The target is DNA repair protein RadC from Phascolarctobacterium succinatutens.

Target sequence: MPRLRYAVKEQFVAVFLNTKNRIIGAEIISEGTLTGSLVHPREVFQPAILRHAAALVVAHNHPSGDPNPSREDRELTDMLYKAGKTLGIPLLDHVVIGDGIYYSFQENGALEV

Starting antibody Fv, each chain numbered sequentially: VH: QVKLVQSGAEVKKPGASVKVSCKASGYTFTNFYIAWVRQAPGQGLEWIGEINPKDGETNYAQKFQGRATMTADTSTSTVYMELSSLRSEDTAVYYCARSDILLKLMEVWGQGTTVTVSS VL: DIQMTQSPSSLSASVGDRVTITCQASQDIGNALNWYQQKPGKAPKLLIYYASVLQSGVPSRFSGSGSGTDYTFTISSLQPEDIATYYCQQIYGEPHTFGGGTKVEIK

Predicted starting complex, target first:
Amino acid sequence: MPRLRYAVKEQFVAVFLNTKNRIIGAEIISEGTLTGSLVHPREVFQPAILRHAAALVVAHNHPSGDPNPSREDRELTDMLYKAGKTLGIPLLDHVVIGDGIYYSFQENGALEV
Amino acid sequence: QVKLVQSGAEVKKPGASVKVSCKASGYTFTNFYIAWVRQAPGQGLEWIGEINPKDGETNYAQKFQGRATMTADTSTSTVYMELSSLRSEDTAVYYCARSDILLKLMEVWGQGTTVTVSS
Amino acid sequence: DIQMTQSPSSLSASVGDRVTITCQASQDIGNALNWYQQKPGKAPKLLIYYASVLQSGVPSRFSGSGSGTDYTFTISSLQPEDIATYYCQQIYGEPHTFGGGTKVEIK
Repeated sequence: MPRLRYAVKEQFVAVFLNTKNRIIGAEIISEGTLTGSLVHPREVFQPAILRHAAALVVAHNHPSGDPNPSREDRELTDMLYKAGKTLGIPLLDHVVIGDGIYYSFQENGALEV
Repeated sequence: QVKLVQSGAEVKKPGASVKVSCKASGYTFTNFYIAWVRQAPGQGLEWIGEINPKDGETNYAQKFQGRATMTADTSTSTVYMELSSLRSEDTAVYYCARSDILLKLMEVWGQGTTVTVSS
Repeated sequence: DIQMTQSPSSLSASVGDRVTITCQASQDIGNALNWYQQKPGKAPKLLIYYASVLQSGVPSRFSGSGSGTDYTFTISSLQPEDIATYYCQQIYGEPHTFGGGTKVEIK
């Protein structure tokens, strides 16, 4: 029986900003299946430091199209937020991108600013 | 459902002005920029500028500086783009698009407004 | 302004062919580059953002790659519904300039 194929990837991207919140670069930090992979703060902040970022935004997609964040997404956001405060490269938002809709941690008061 | 609905087609003479509207619905209007992009017949896409509806801050491509004016009315969730001193080369389809303030992703577009400038 | 040189301006390919489109920026844009599909009479549709991240709901046959000044958009196996014009856009610096577009047709 033939199997229908399409990419079911969760891609996590870090977007690096200067002091005027303009994009100075972006990198894919993680790619995985629907079961996902955990993003570690060092993988986000190493390239942020090397690019001399003043702040960052992270985004990832849910291949399902449902942008509601998982418990793991919330835990990751908390870790990145705290690391950013310590390093002086604040996390300004985490955006979960769905199918035509998104979830912003900042807009929903979930970023602990 | 996130949606941008633009005003209807316009026919103008050279030297006139045109004002195109873009009404937003389905999201918090002040949380996103609205960008404007035009496309002349048979040509590519050209970025005109953007507006932050929250405070009215605008950013225009140099080519349009002094001729384009963008404004926002938060009470109606509507952005306007006015282009003055029209020339035949301003004939185009004008699109509005919602742009994330930090990510700058233009995921949602209006249907386009055809502006024809002819004598 | 950052200039985006997109090539080819048009191409014709058979169903199932691999299609490759390139964009070259006039300076390093740090992967701040998006790809759009536009069908006649329609607004552009975002397919890929930040050079290589696939938008939700976009078929896996579409991909993007590149870095610095040189970026590539690929359709791994062209389908009839992929007839459209494709545009790159840089979002590194304002104005957020587009490439000239590539019209893709089925021969």

All structures and binding effects described here are computed, and none is measured.

Problem: What does VL A32K, in CDR-L1, do to the starting design?

Solution: Computed binding goes down sharply. The alanine only grazes target I23, and the lysine variant has no reliable docking position. A long, charged side chain probably fits poorly beside that nonpolar residue.

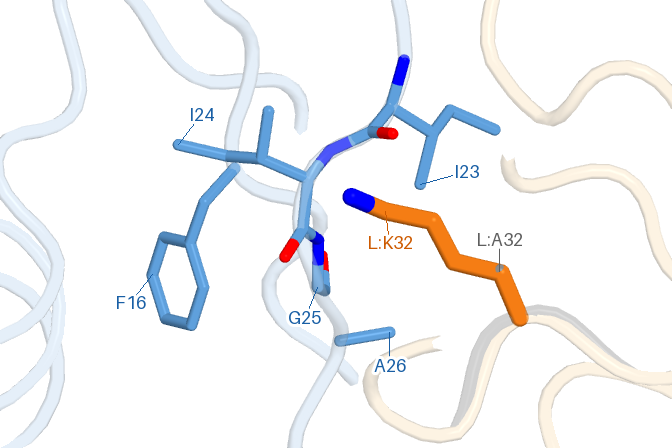
VL A32K overlaid on the incumbent's pose near target I23 and A26, with the old side chain gray, the new one orange and the target's residues blue. Throughout, dashed lines are the polar contacts of just the one model drawn; the text goes by what most predictions agree on, which may be fewer bonds.

Problem: Can leucine replace phenylalanine in CDR-H1, as VH F32L?

Solution: The substitution is predicted to be very damaging. VH F32 rests against target Y102, and without it the complex becomes uncertain. Leucine is also hydrophobic, so the flat aromatic ring may be what matters.

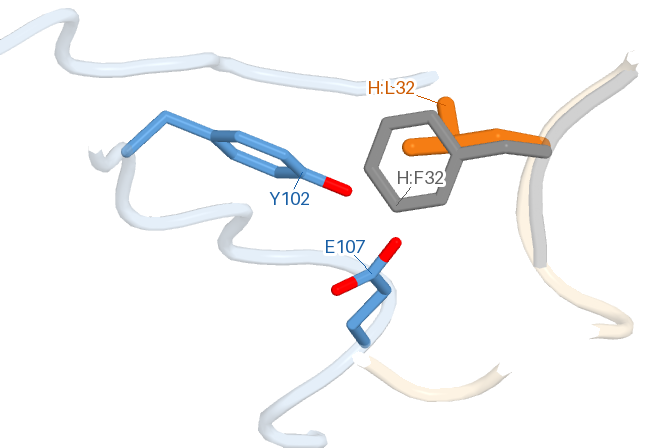
VH F32L overlaid near target Y102 and E107.

Problem: How does VH K104Y with VL G30D/V53T/Y92L fare?

Solution: It is a far poorer predicted binder, with no dependable placement. In the incumbent, VH K104 meets target I23, VL G30 hydrogen-bonds to target A26 backbone to backbone, VL V53 touches target Q11 and I28, and VL Y92 covers target I24. No one substitution can be blamed.

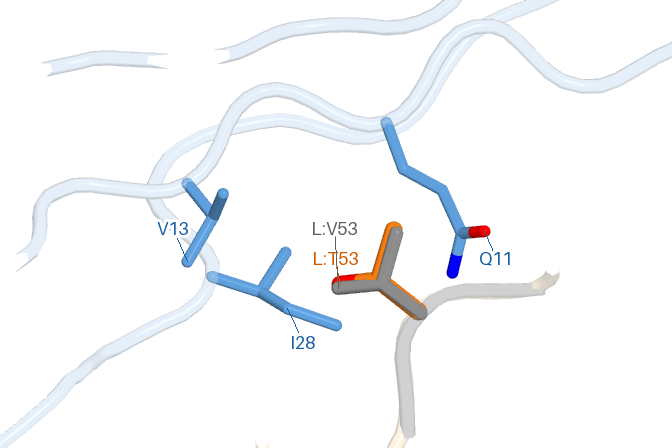
VL V53T overlaid near target Q11, V13 and I28.

Problem: What follows from VL Y50H in CDR-L2?

Solution: The modelled interface deteriorates greatly, leaving no convincing arrangement. The tyrosine lies across target V13, V15 and A26. Histidine's smaller, more polar ring presumably covers this hydrophobic patch less well.

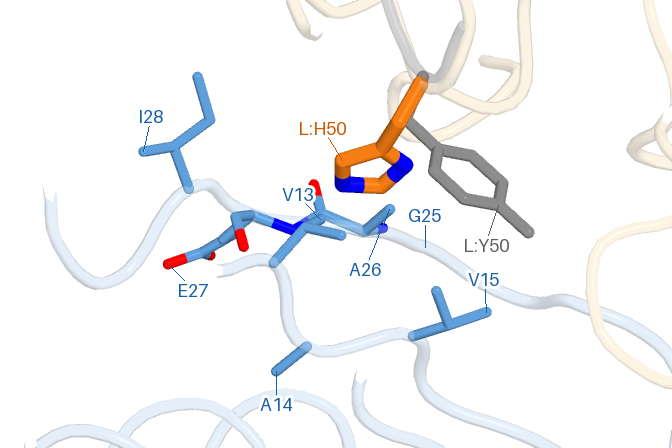
VL Y50H overlaid near target V13, V15 and A26.

Problem: What happens with VL N31A in CDR-L1?

Solution: It is predicted to be tolerated, with little change. A hydrogen bond to the backbone of target A26 gives way to a faint touch, while VH L103 gains target A59 and VL Y50 gains target I23. The added packing may offset the lost bond. The incumbent stays.

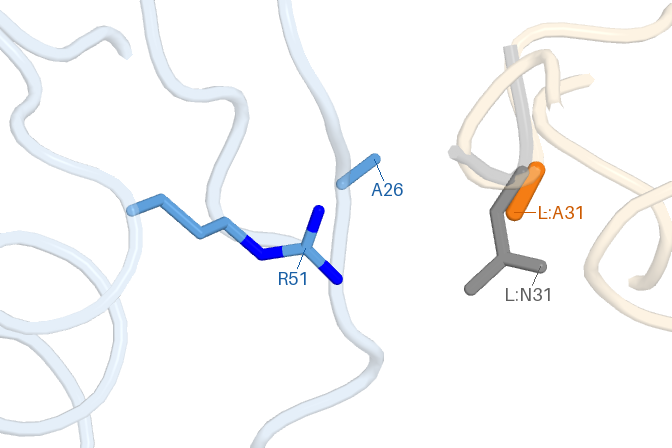
VL N31A near target A26 and R51.

Problem: What about the framework substitution VL Y49S?

Solution: Computed binding falls steeply. The tyrosine leans on target I97, whereas the serine variant cannot be placed reliably. Serine is probably too short and polar to supply that contact.

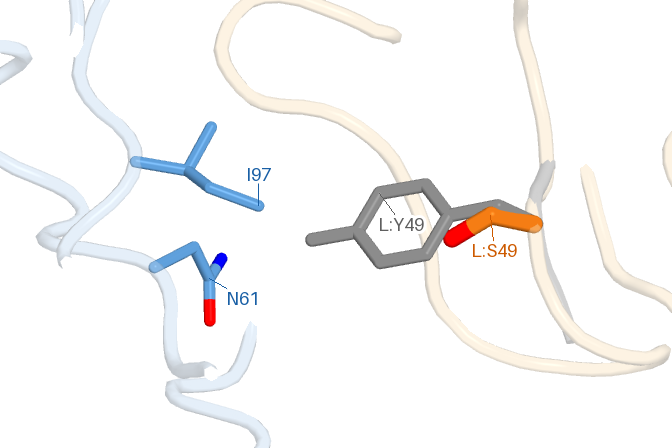
VL Y49S near target N61 and I97.

Problem: How does VH N31R with VL G30K/I91D/E94W compare?

Solution: It is a much poorer predicted binder, and its position is unresolved. The incumbent has VH N31 against target E107, VL G30 bonded to target A26, VL I91 against target I23, and VL E94 salt-bridged to target R22. Placing a charge by I23 or removing the salt bridge could each hurt, but neither is isolated.

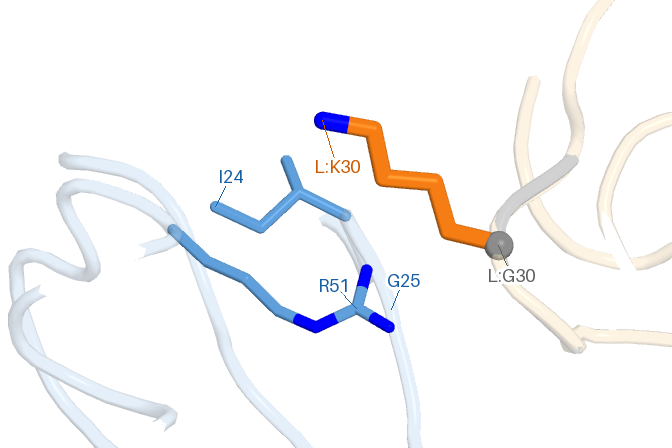
VL G30K overlaid near target I24, G25 and R51.

Problem: What comes of VH R98D/E107S with VL Y50M/V53W?

Solution: The set is predicted to be severely damaging, and no clear complex emerges. VH R98 and VH E107 only brush target Y102 and I97, respectively. Losing the VL Y50 ring or crowding target Q11 and I28 with tryptophan might be responsible, though the VH substitutions cannot be excluded.

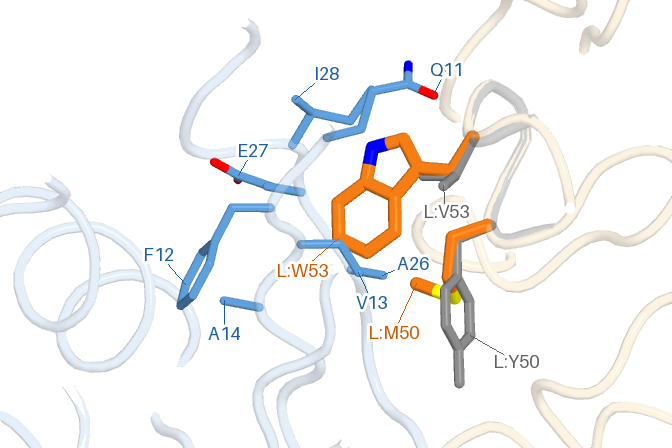
VL V53W/Y50M overlaid near target Q11, V13, A26 and I28.

Problem: What is the effect of VH L103I with VL Y49F/V53T/Y92W?

Solution: The modelled interface deteriorates badly, and the docking is doubtful. VH L103 normally nestles among target V15, V57 and V95, while the VL positions meet target I97, Q11, I28 and I24. Each substitution looks conservative, but together they may spoil a close fit.

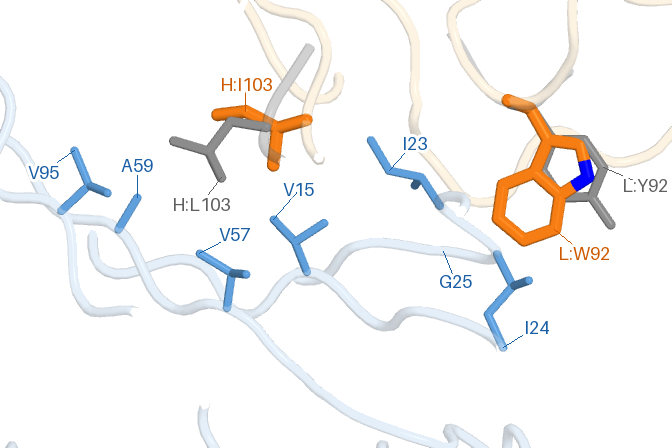
VH L103I and VL Y92W overlaid near target V15, I24, V57 and V95.

Problem: Where does VH R98Y with VL V53H/L54H/E94K land?

Solution: Computed binding drops a long way, without a trustworthy pose. The substitutions affect VH R98 near target Y102, VL V53 against target Q11 and I28, and VL L54, whose backbone bonds to target Q11. VL E94K also reverses the charge facing target R22, a plausible but unproven cause.

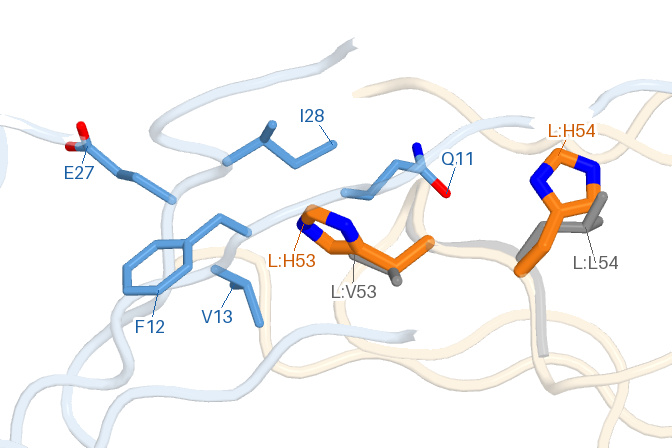
VL V53H/L54H overlaid near target Q11, V13 and I28.

Problem: How does the design respond to VL Y50E?

Solution: It becomes a far poorer predicted binder, with no settled orientation. Glutamate would bring a charge onto nonpolar target V13, V15 and A26. As with histidine, the patch seems to want a larger, more hydrophobic ring.

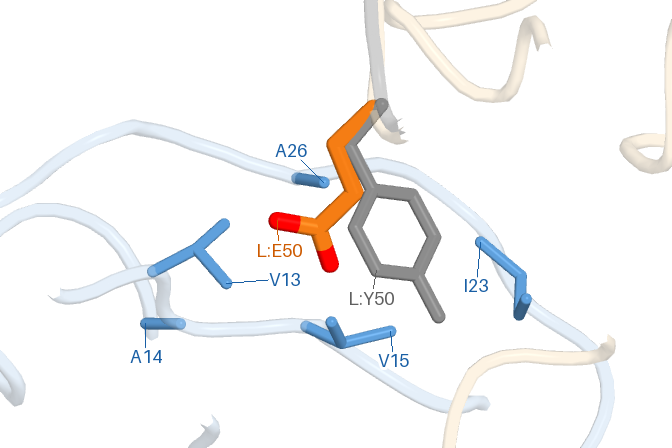
VL Y50E overlaid near target V13, V15 and A26.

Problem: What does VH E107S, in CDR-H3, do alone?

Solution: It is predicted to be advantageous and becomes the incumbent. The glutamate skims target I97, the serine makes no lasting target contact, and VL Y50 gains target I23. Removing a charge from a hydrophobic edge may help, although the contacts do not establish why.

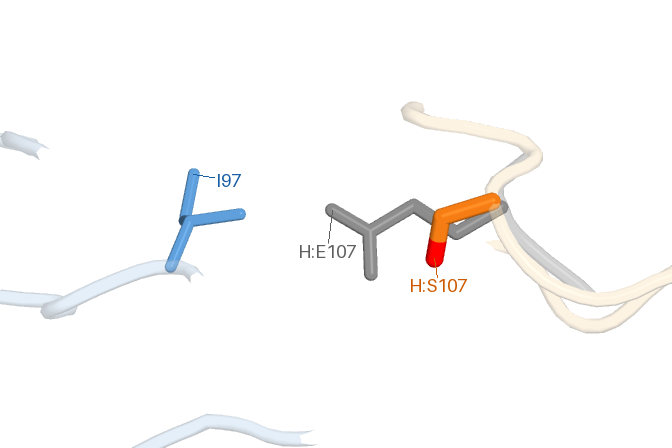
VH E107S near target I97.

Problem: What happens when VH R98I is added in CDR-H3?

Solution: Computed binding goes down heavily. In the new incumbent the arginine lies against target Y102, and the isoleucine variant has no credible placement. Arginine's reach, or its support of the loop, may be needed; aspartate and tyrosine also fared badly here, though in combinations.

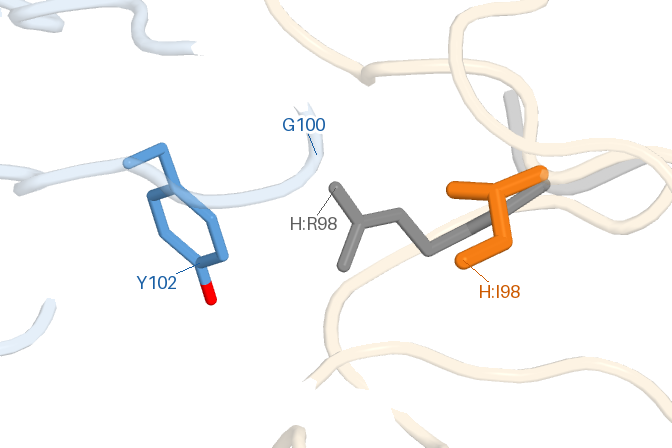
VH R98I overlaid near target G100 and Y102.

Problem: What is the result of VL S56G in CDR-L2?

Solution: Computed binding is essentially unchanged, and the incumbent stays. Serine contacts target G98, while glycine only brushes target G98 and D99. This side chain apparently contributes little.

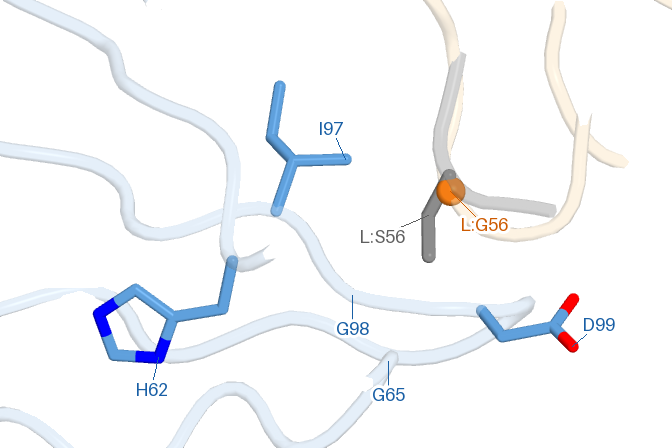
VL S56G near target G98 and D99.

Problem: How does VH N52D with VL V53I/Y92L/P95T perform?

Solution: The modelled interface improves, and this variant becomes the incumbent. VL I53 adds target V13 to Q11 and I28, and VL L92 reaches target I23 as well as I24. VL G93 gains a backbone hydrogen bond with target I23, and VL E94 gains packing against target R22. VH N31 loses a hydrogen bond to target E107, and VH R98 leaves target Y102.

VH 52 and VL 95 make no steady target contact before or after. Fuller hydrophobic coverage is a reasonable explanation, but the credit belongs to the set.

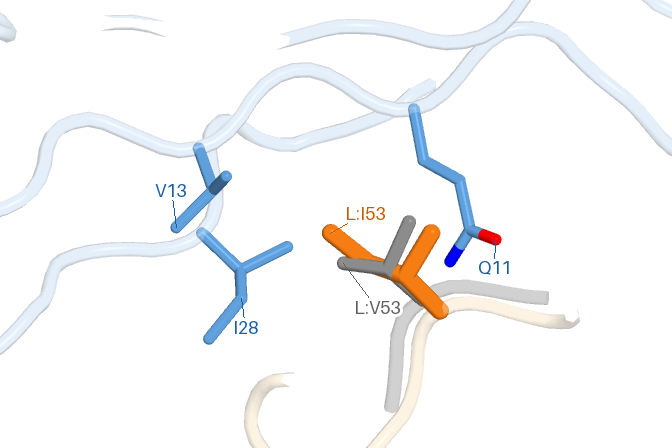
VL V53I near target Q11, V13 and I28.

Problem: What do VH N31H/N59Y/L102F and VL G30I do together?

Solution: They are predicted to be tolerated, with no clear gain, so the incumbent stays. VH F102 adds target L17 and D93 to N21, V57 and L92. VL I30 keeps the backbone bond and adds target G25 and R51, while VH H31 still only grazes target E107.

Target R22 gains packing from VH Y59, a salt bridge from VH E50 and a bond from the VL G93 backbone. However, it loses VL E94 packing and sits close to the positive VH K104. These effects may cancel.

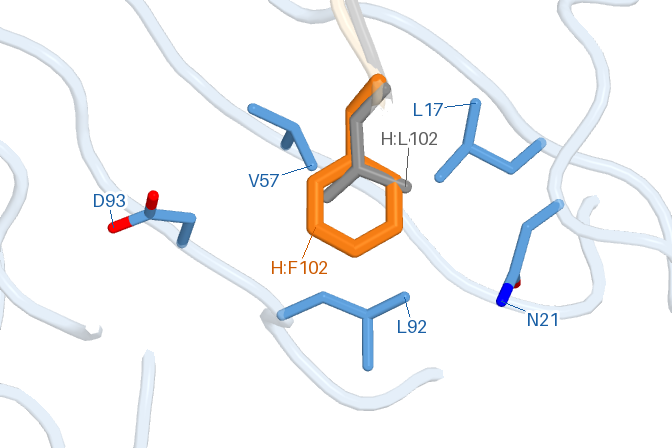
VH L102F near target L17, N21, V57, L92 and D93.

Problem: What is the outcome of VL G30N/Y50S/S52G/G93R?

Solution: The variant is a much poorer predicted binder. Backbone bonds from VL 30, 52 and 93 survive, and VL N30 adds a bond to the backbone of target I24. But VL S50 hardly reaches the patch that tyrosine covered, VL S56 loses target D99, and VL L92 loses target I23. The missing ring is the likeliest cause, given the single substitutions at VL 50.

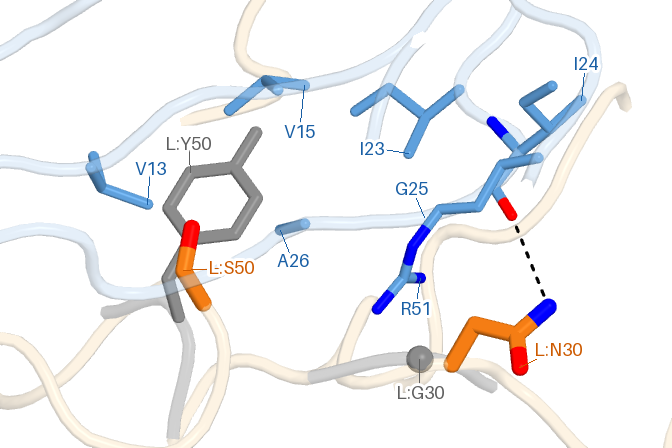
VL Y50S/G30N overlaid near target V13, V15, I24 and A26.

Problem: How does VH L103V with VL Q55L/S56L/L92Q turn out?

Solution: It is predicted to be highly damaging, leaving the complex ill-defined. Valine may fall short of target V15, V57, A59 and V95, and glutamine brings polarity to target I23 and I24. The new leucines replace residues beside target I97, G98 and D99. The individual effects remain unknown.

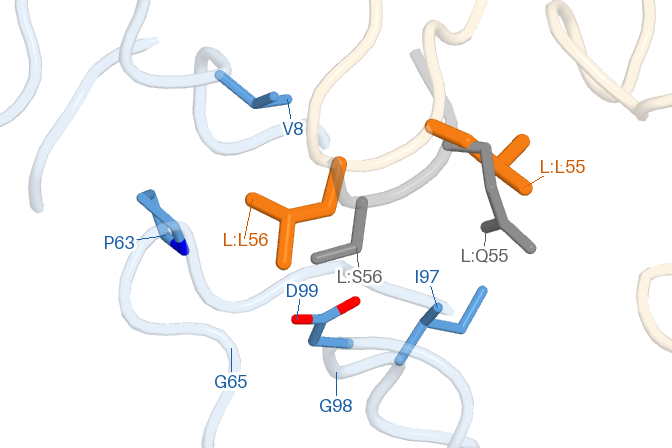
VL S56L/Q55L near target I97, G98 and D99.

The best design overall carries VH N52D/E107S and VL V53I/Y92L/P95T. It is a far better predicted binder than the start, with a confidently modelled interface.

Final sequence: VH: QVKLVQSGAEVKKPGASVKVSCKASGYTFTNFYIAWVRQAPGQGLEWIGEIDPKDGETNYAQKFQGRATMTADTSTSTVYMELSSLRSEDTAVYYCARSDILLKLMSVWGQGTTVTVSS VL: DIQMTQSPSSLSASVGDRVTITCQASQDIGNALNWYQQKPGKAPKLLIYYASILQSGVPSRFSGSGSGTDYTFTISSLQPEDIATYYCQQILGETHTFGGGTKVEIK

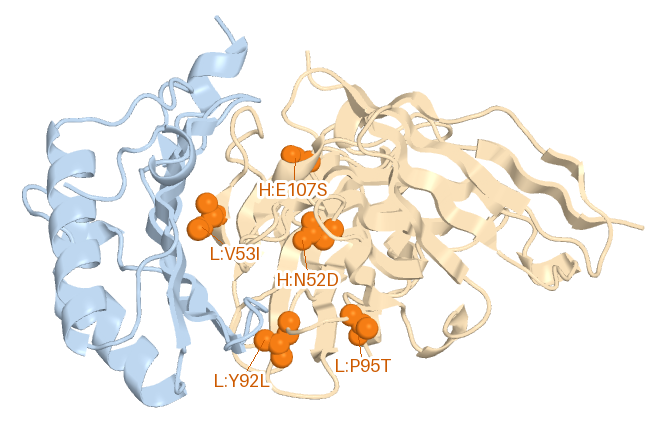
The final complex, with the target pale blue, the binder pale orange and side chains that differ from the start as orange spheres.

The predictions favor close hydrophobic coverage of the target's strands. The clearest preferences are VL Y50 over target V13, V15, I23 and A26, VL Y49 against target I97, and VH F32 against target Y102. They also favor keeping VL A32 small and VH R98 intact, with serine over glutamate at VH 107.

With evidence only from combinations, they favor aliphatic side chains at VL 53, 91 and 92 and leucine at VH 103, while VH 102 accepts leucine or phenylalanine. The best model also has backbone hydrogen bonds from VL G30, S52 and G93 to target A26, Q11 and I23, and a salt bridge from VH E57 to target R22. VL N31 and S56 allow smaller residues. The predictions argue against shrinking the aromatic anchors, putting charges on the hydrophobic surface, and assuming that extra contacts alone make a better binder.